Mutating a nanobody against PurS

The surface this nanobody covers combines beta strands, a neighboring helix and loops bearing charged side chains. It belongs to PurS, a subunit of phosphoribosylformylglycinamidine synthase from Pseudomonadota. Every structure and binding outcome here is computed rather than measured.

Target sequence: MKVRIYVMPRKEVLDPQGKAIMSSLSTLGFSNLQEVRQGKLLELTLAEQNTDKIADIVHEMCKKLLVNEIIEDYNFEIVQNT

Starting nanobody, numbered sequentially along the chain: QVQLQESGGGLVQAGDSLRLSCAASGRSISSLSMGWFRQAPGKEREFVAASGASTQYADSVKGRFTISRNNAKNTVYLQMNSLKPEDTAVYYCVADSWFSSNYRYLLGDSSYWGQGTQVTVSS

At the start, binder residues Trp98 to Ser101 in CDR3 make most of the contacts, joined by Ser31 in CDR1. Each variant mutates the best binder so far, called the reference, and its mutations carry forward only if it improves on that reference.

1. In R27K/A53N/F99I, binder Arg27 (CDR1) starts out grazing target Asn75 and Phe76, and Ala53 (CDR2) target His59 and Tyr74. Binder Phe99 rests against target His59, Tyr74 and Phe76. Is this variant worth synthesizing for tighter binding? Result: No, it is predicted to bind worse. Asn53 gains a hydrogen bond to target Glu69, but Lys27 makes no lasting contact. Ile99 keeps the backbone hydrogen bond with target Tyr74 yet loses Phe76, suggesting that the aromatic ring's reach matters.

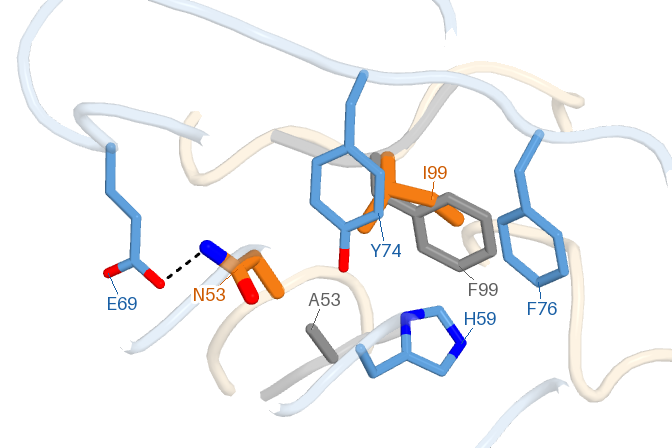
F99I/A53N, with old side chains gray, new ones orange, and target His59, Glu69, Tyr74 and Phe76 blue. Throughout, dashed lines are the polar contacts of just the one model drawn; the discussion ignores those that don't recur across predictions.

2. W98N/F99I/D109E alters CDR3, where Trp98 lies across target Tyr6, Met8, Asp73, Tyr74 and Asn75, and Asp109 skims target Lys11. Should we consider it a downgrade? Result: Yes, a large predicted downgrade, with no reliable placement on the target. Since F99I still docks in variant 1, losing the broad tryptophan ring is the likelier cause.

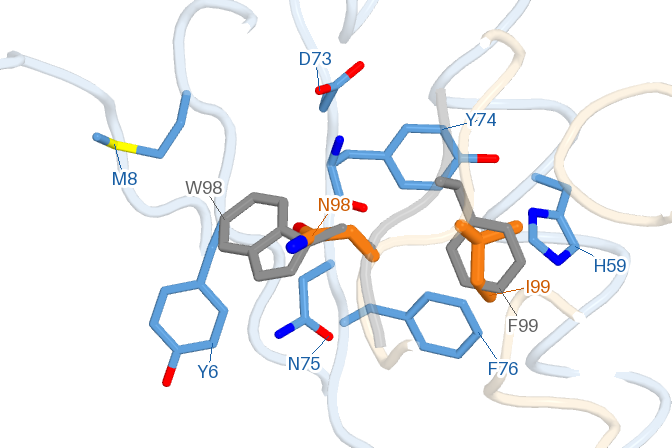
W98N/F99I overlaid on the reference pose, with target Tyr6, Met8, Tyr74 and Phe76.

3. S100T/L106I changes two CDR3 neighbors of target Asp73: Ser100 hydrogen-bonds to it and Leu106 brushes it. Does this compromise recognition? Result: Yes, modelled recognition suffers badly, and no dependable complex forms. Threonine keeps the hydroxyl, so its extra methyl may crowd the loop, though L106I could also contribute.

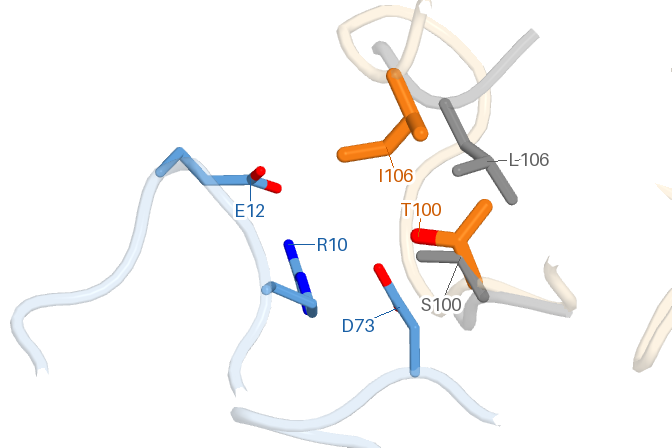
S100T/L106I on the reference pose, with target Arg10, Glu12 and Asp73.

4. S30N/N102Y replaces Ser30 (CDR1), lightly touching target Asp52, Ala55, His59 and Phe76, and Asn102 (CDR3), just reaching target Arg10 and Glu12. Should it keep, gain or lose binding? Result: It is expected to keep about the same binding. Asn30 hydrogen-bonds to target Asp52 and meets Ala55, while Tyr102 leans on target Arg10 and Ile70. However, binder Ser101 loses its hydrogen bond to Arg10, perhaps cancelling the gains.

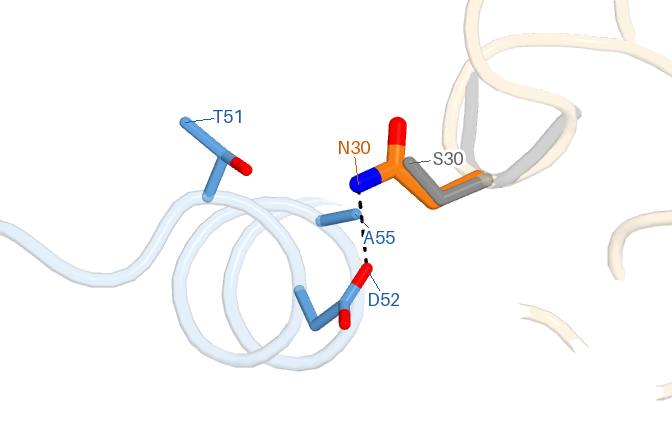
S30N beside target Thr51, Asp52 and Ala55.

5. S30G/F99R/S101D changes peripheral Ser30, the Phe99 ring and Ser101, which hydrogen-bonds to target Arg10 and the Glu69 backbone. Will the binder engage more strongly? Result: No, far less strongly in the prediction, which finds no convincing fit. Arginine brings charge to an aromatic patch, and aspartate may repel target Glu69.

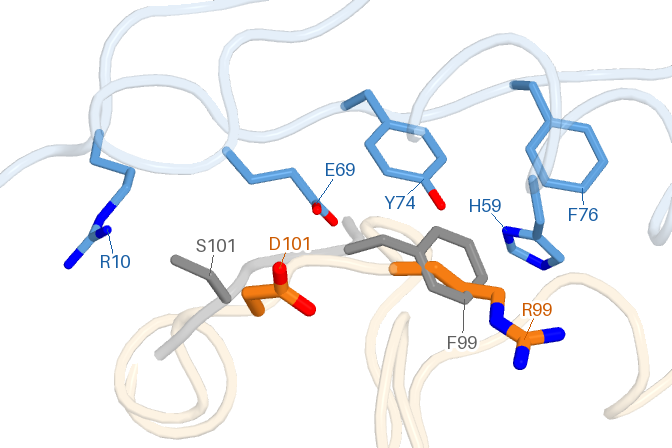
F99R/S101D on the reference pose, with target Arg10, Glu69, Tyr74 and Phe76.

6. R27N/F99L/S100G/N102D replaces the lightly engaged Arg27 and Asn102, along with Phe99 on the target's aromatic patch and Ser100 at target Asp73. How would a binder carrying it fare? Result: Far worse than the reference, by prediction, with its position uncertain. Losing both ring and hydroxyl plausibly loosens CDR3, and glycine adds flexibility.

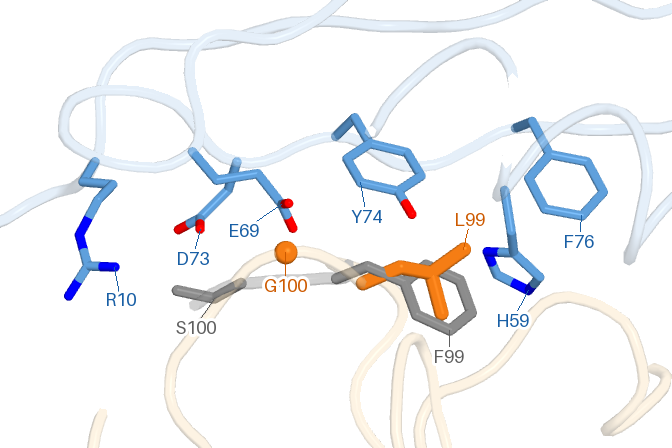
F99L/S100G near target His59, Asp73, Tyr74 and Phe76.

7. S30R/W98S/F99Y/N102E changes both binder rings lying on the target's strands, plus the marginal Ser30 and Asn102. Is it worth making for a tighter grip? Result: No, computed binding is much worse, and no trustworthy arrangement emerges. Serine probably cannot cover the surface that tryptophan does, and the milder F99Y cannot be judged separately.

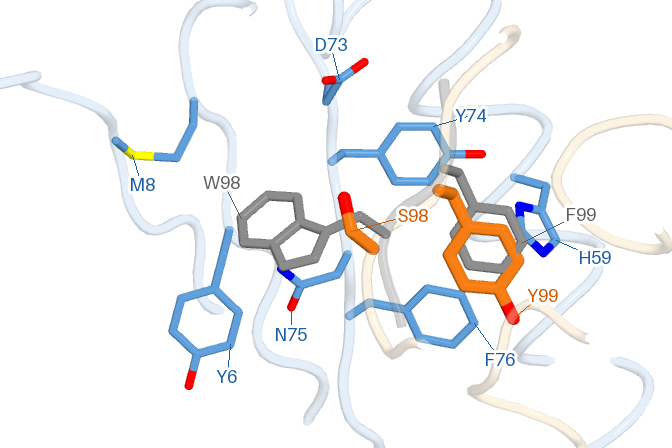
W98S/F99Y near target Tyr6, Met8, His59 and Tyr74.

8. R27T/W98T/S100K/S101N replaces peripheral Arg27, the broadly contacting Trp98 and the serines bonded to target Asp73, Arg10 and Glu69. Does it count as a downgrade? Result: Yes, a steep one in the model, leaving the binding mode unresolved. Lysine might seem a good partner for target Asp73, but any attraction apparently cannot offset the disruption to CDR3.

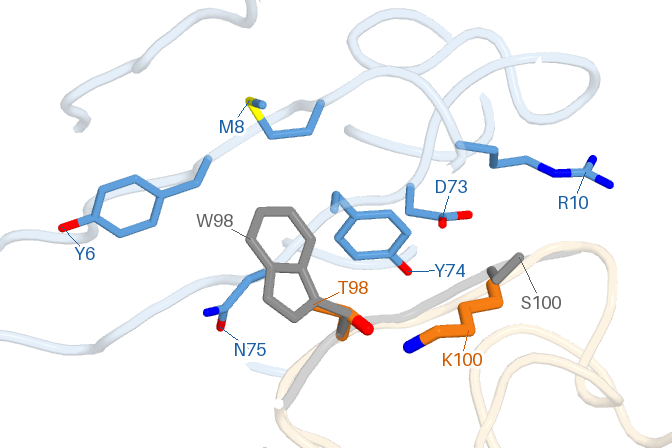
W98T/S100K on the reference pose, with target Tyr6, Met8 and Asp73.

9. S30T/S31R/S100P changes three binder serines: Ser30 by the target helix, Ser31 against target Phe76 and Ser100 bonded to target Asp73. Is recognition compromised? Result: Yes, predicted recognition falls sharply, with no credible docking. Proline removes the hydroxyl and constrains the backbone, making it a suspect, though bulky Arg31 is another.

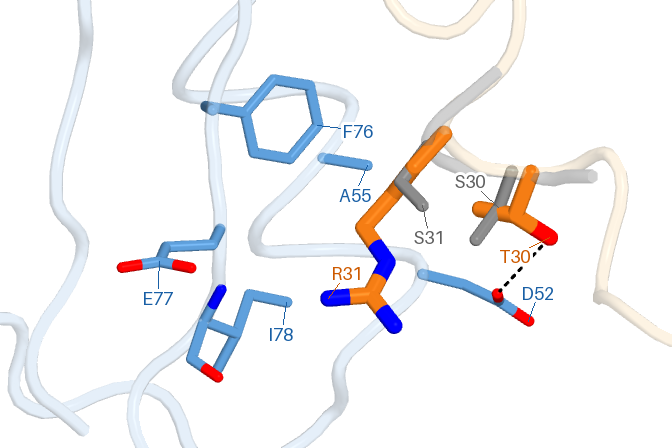
S30T/S31R near target Asp52, Ala55, Phe76 and Ile78.

10. R27Q/A53L/S101A/L106I alters three residues with only glancing contacts, plus Ser101, the partner of target Arg10 and Glu69. Do we expect binding to be kept, gained or lost? Result: A large loss is predicted, and the binder cannot be placed reliably. Alanine lacks serine's hydrogen-bonding hydroxyl, but L106I, shared with variant 3, may also matter.

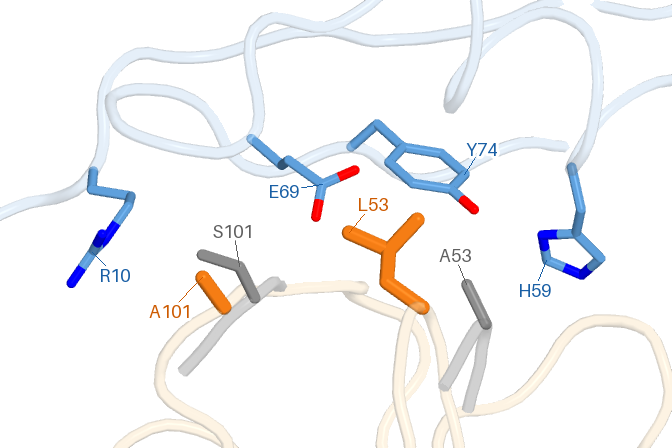
A53L/S101A near target Arg10, His59, Glu69 and Tyr74.

11. S31Y/D109E enlarges Ser31, which sits against target Phe76, and Asp109, which grazes target Lys11. Will the binder hold more strongly? Result: No, about as strongly in the model. Tyr31 contacts target Phe76 and Ile78 and hydrogen-bonds to the Thr51 backbone, while Glu109 has no stable partner. The contacts do not explain the lack of gain.

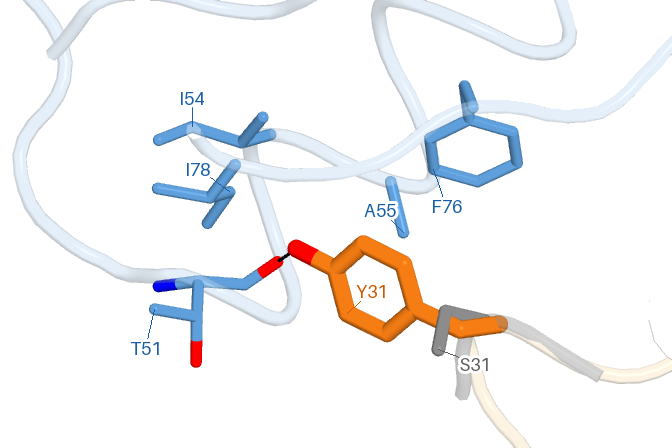
S31Y among target Thr51, Ala55, Phe76 and Ile78.

12. S31L/Q56E/F99G changes Ser31 and Phe99, both against target Phe76, and Gln56 (CDR2), which has no regular contact. How would this binder compare with the reference? Result: It is predicted to fare much worse, without a well-defined complex. Glycine probably leaves the aromatic patch uncovered and loosens the backbone that pairs with target Tyr74.

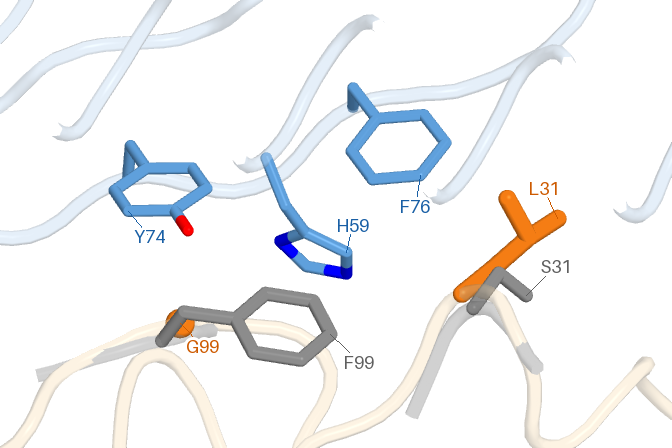
S31L/F99G near target His59, Tyr74 and Phe76.

13. S30N/A53M replaces Ser30, which skims the target helix, and Ala53, which just reaches target His59 and Tyr74. Is it worth synthesizing for tighter binding? Result: Yes, predicted binding improves, and this becomes the reference. Asn30 hydrogen-bonds to target Asp52 and the Thr51 backbone, rests on Ala55, and bonds through its own backbone to target His59. Met53 stretches onto target Glu69 and Tyr74. Variant 4 also carries S30N without a gain, so methionine's reach, or leaving binder Asn102 alone, may make the difference.

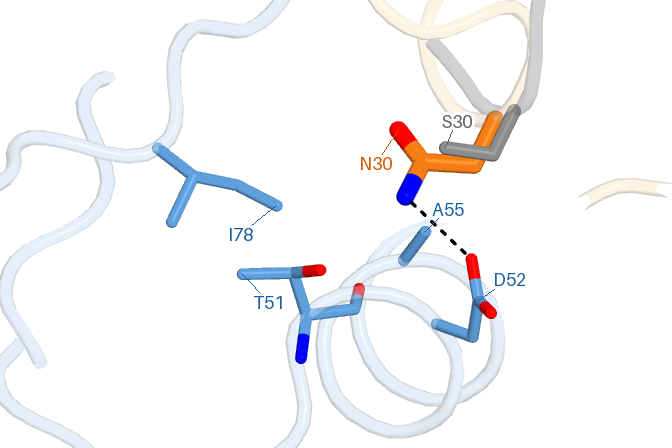
S30N with target Thr51, Asp52, Ala55 and Ile78.

14. S28K/I29V/S31Y/G108D changes Ser31, against target Phe76, and three residues without lasting contacts: Ser28 and Ile29 in CDR1 and Gly108 in CDR3. Should we call it a downgrade? Result: No, it is a predicted upgrade and becomes the reference. Lys28 forms a salt bridge with target Asp52 and a hydrogen bond to Thr51. Tyr31 nestles among target Thr51, Ala55, Phe76 and Ile78, bonding to the Thr51 backbone. Val29 stays unengaged, Asp108 brushes target Lys11, and binder Met53 now also meets target Lys63 and Val67. As S31Y brings no gain in variant 11, the new charge pair may contribute, though no mutation is isolated.

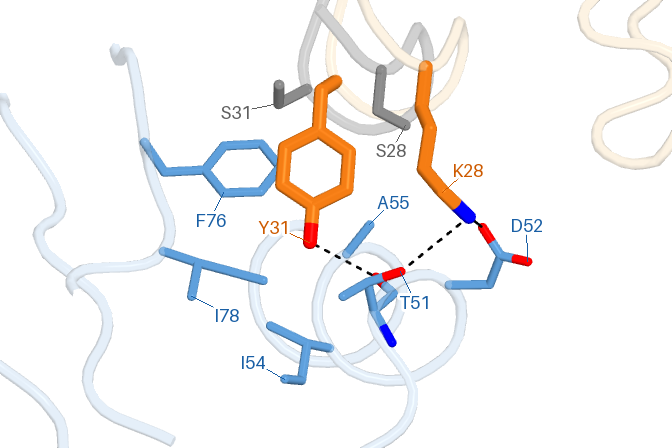
S28K/S31Y with target Thr51, Asp52, Phe76 and Ile78.

15. Y31L/M53N/S97H/W98Y changes Tyr31, between the target's helix and strand, Met53 on target Lys63, Val67, Glu69 and Tyr74, and Trp98 on the strands. Neighboring Ser97 grazes target Tyr74 and Asn75. Does recognition suffer? Result: Yes, severely in the prediction, which yields no secure orientation. Three packing side chains shrink together, probably sacrificing too much contact even though position 98 stays aromatic.

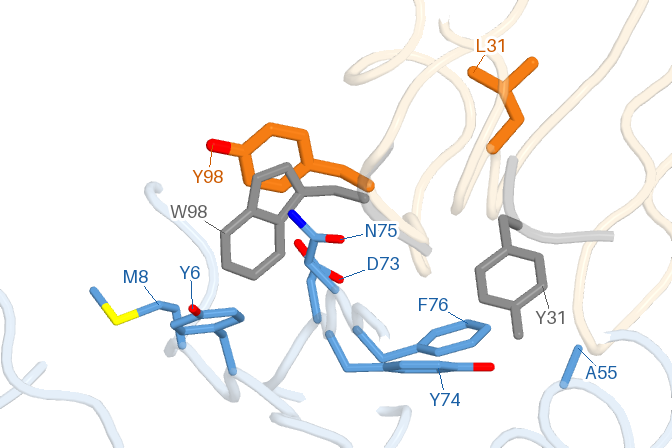
Y31L/W98Y on the reference pose, with target Tyr6, Met8, Ala55 and Phe76.

16. K28S/N30S/M53F/F99G replaces both binder partners of target Asp52, along with Met53 and Phe99, which share target Tyr74. Is binding kept, gained or lost? Result: A heavy loss is expected, and the contacts become uncertain. As in variant 12, removing the Phe99 ring is a plausible cause, perhaps compounded by giving up polar bonds to the helix.

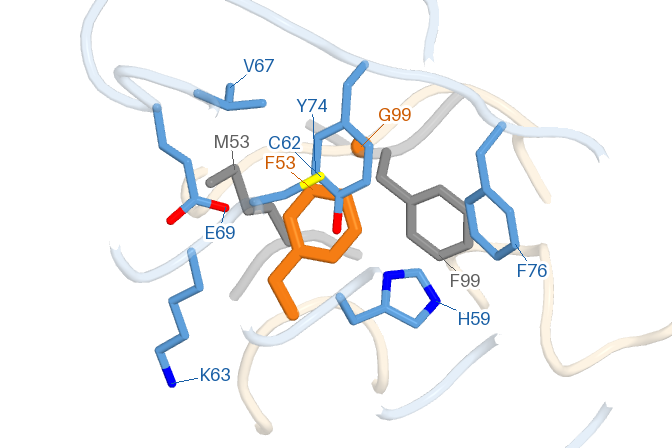
M53F/F99G near target His59, Lys63, Val67 and Tyr74.

17. Y31W/F99S/S100T/S101F changes two rings that meet target Phe76 and the serines bonded to target Asp73, Arg10 and Glu69. Will it engage more strongly? Result: No, modelled engagement is far weaker, with no clear bound geometry. A small polar residue at 99 and a bulky nonpolar one at 101 likely reverse what each site prefers.

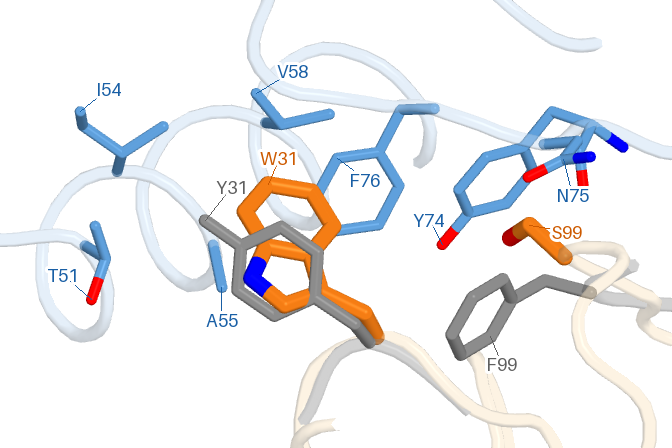
Y31W/F99S on the reference pose, with target Thr51, Ala55, Tyr74 and Phe76.

18. S54R/S97T/Y105H changes the unengaged Ser54 (CDR2), Ser97, lightly touching target Tyr74 and Asn75, and Tyr105 (CDR3), skimming target Lys11 and Asp73. How would this binder fare? Result: It is predicted to do better than the reference and replaces it. Arg54 forms a salt bridge with target Glu69, against which binder Ser101 settles again. Thr97 keeps the same faint contacts, and His105 has no persistent ones. The charge pair is the likeliest explanation, though it is not tested alone.

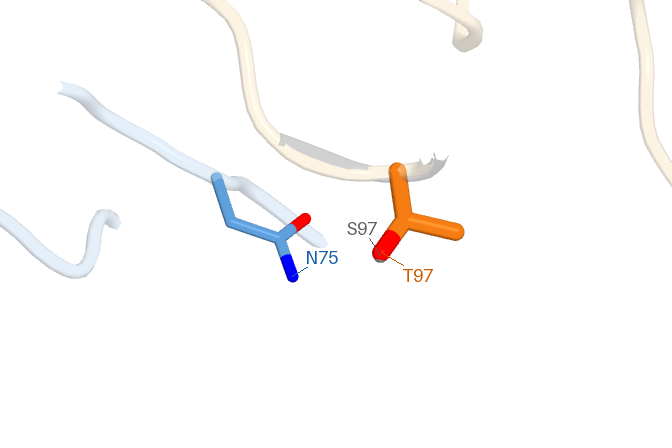
S97T beside target Asn75.

The best design is variant 18, which carries S28K/I29V/N30 in CDR1 among its changes; in full, it differs from the start by S28K/I29V/S30N/S31Y/A53M/S54R/S97T/Y105H/G108D. It is predicted to bind far better than the starting nanobody, through a confidently modelled interface.

Final sequence: QVQLQESGGGLVQAGDSLRLSCAASGRKVNYLSMGWFRQAPGKEREFVAASGMRTQYADSVKGRFTISRNNAKNTVYLQMNSLKPEDTAVYYCVADTWFSSNYRHLLDDSSYWGQGTQVTVSS

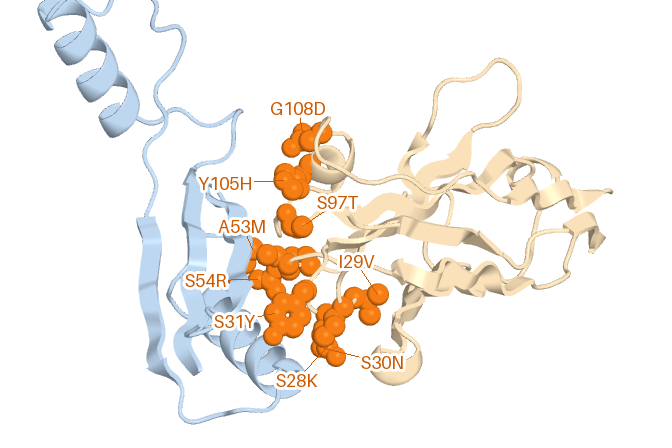
The whole final complex, with the target pale blue, the binder pale orange and side chains that differ from the start as orange spheres.

What does PurS want from a binder? The predictions favor an intact CDR3 core: Trp98 spread over the target's strands, Phe99 against target His59, Tyr74 and Phe76, and the small hydroxyl-bearing Ser100 and Ser101 bonding to target Asp73, Arg10 and Glu69. Around that core, they favor Lys28 and Asn30 as partners for target Asp52, Tyr31 bridging helix and strand, a long, flexible Met53 near target Val67 and Tyr74, and a positive Arg54 facing target Glu69.

They argue against shrinking the core's rings or putting bulk or charge in place of its serines. Every variant that alters binder positions 98 to 101 is predicted to bind worse, although each carries several mutations. The computed gains all come in variants that preserve this core and add contacts from CDR1 and CDR2.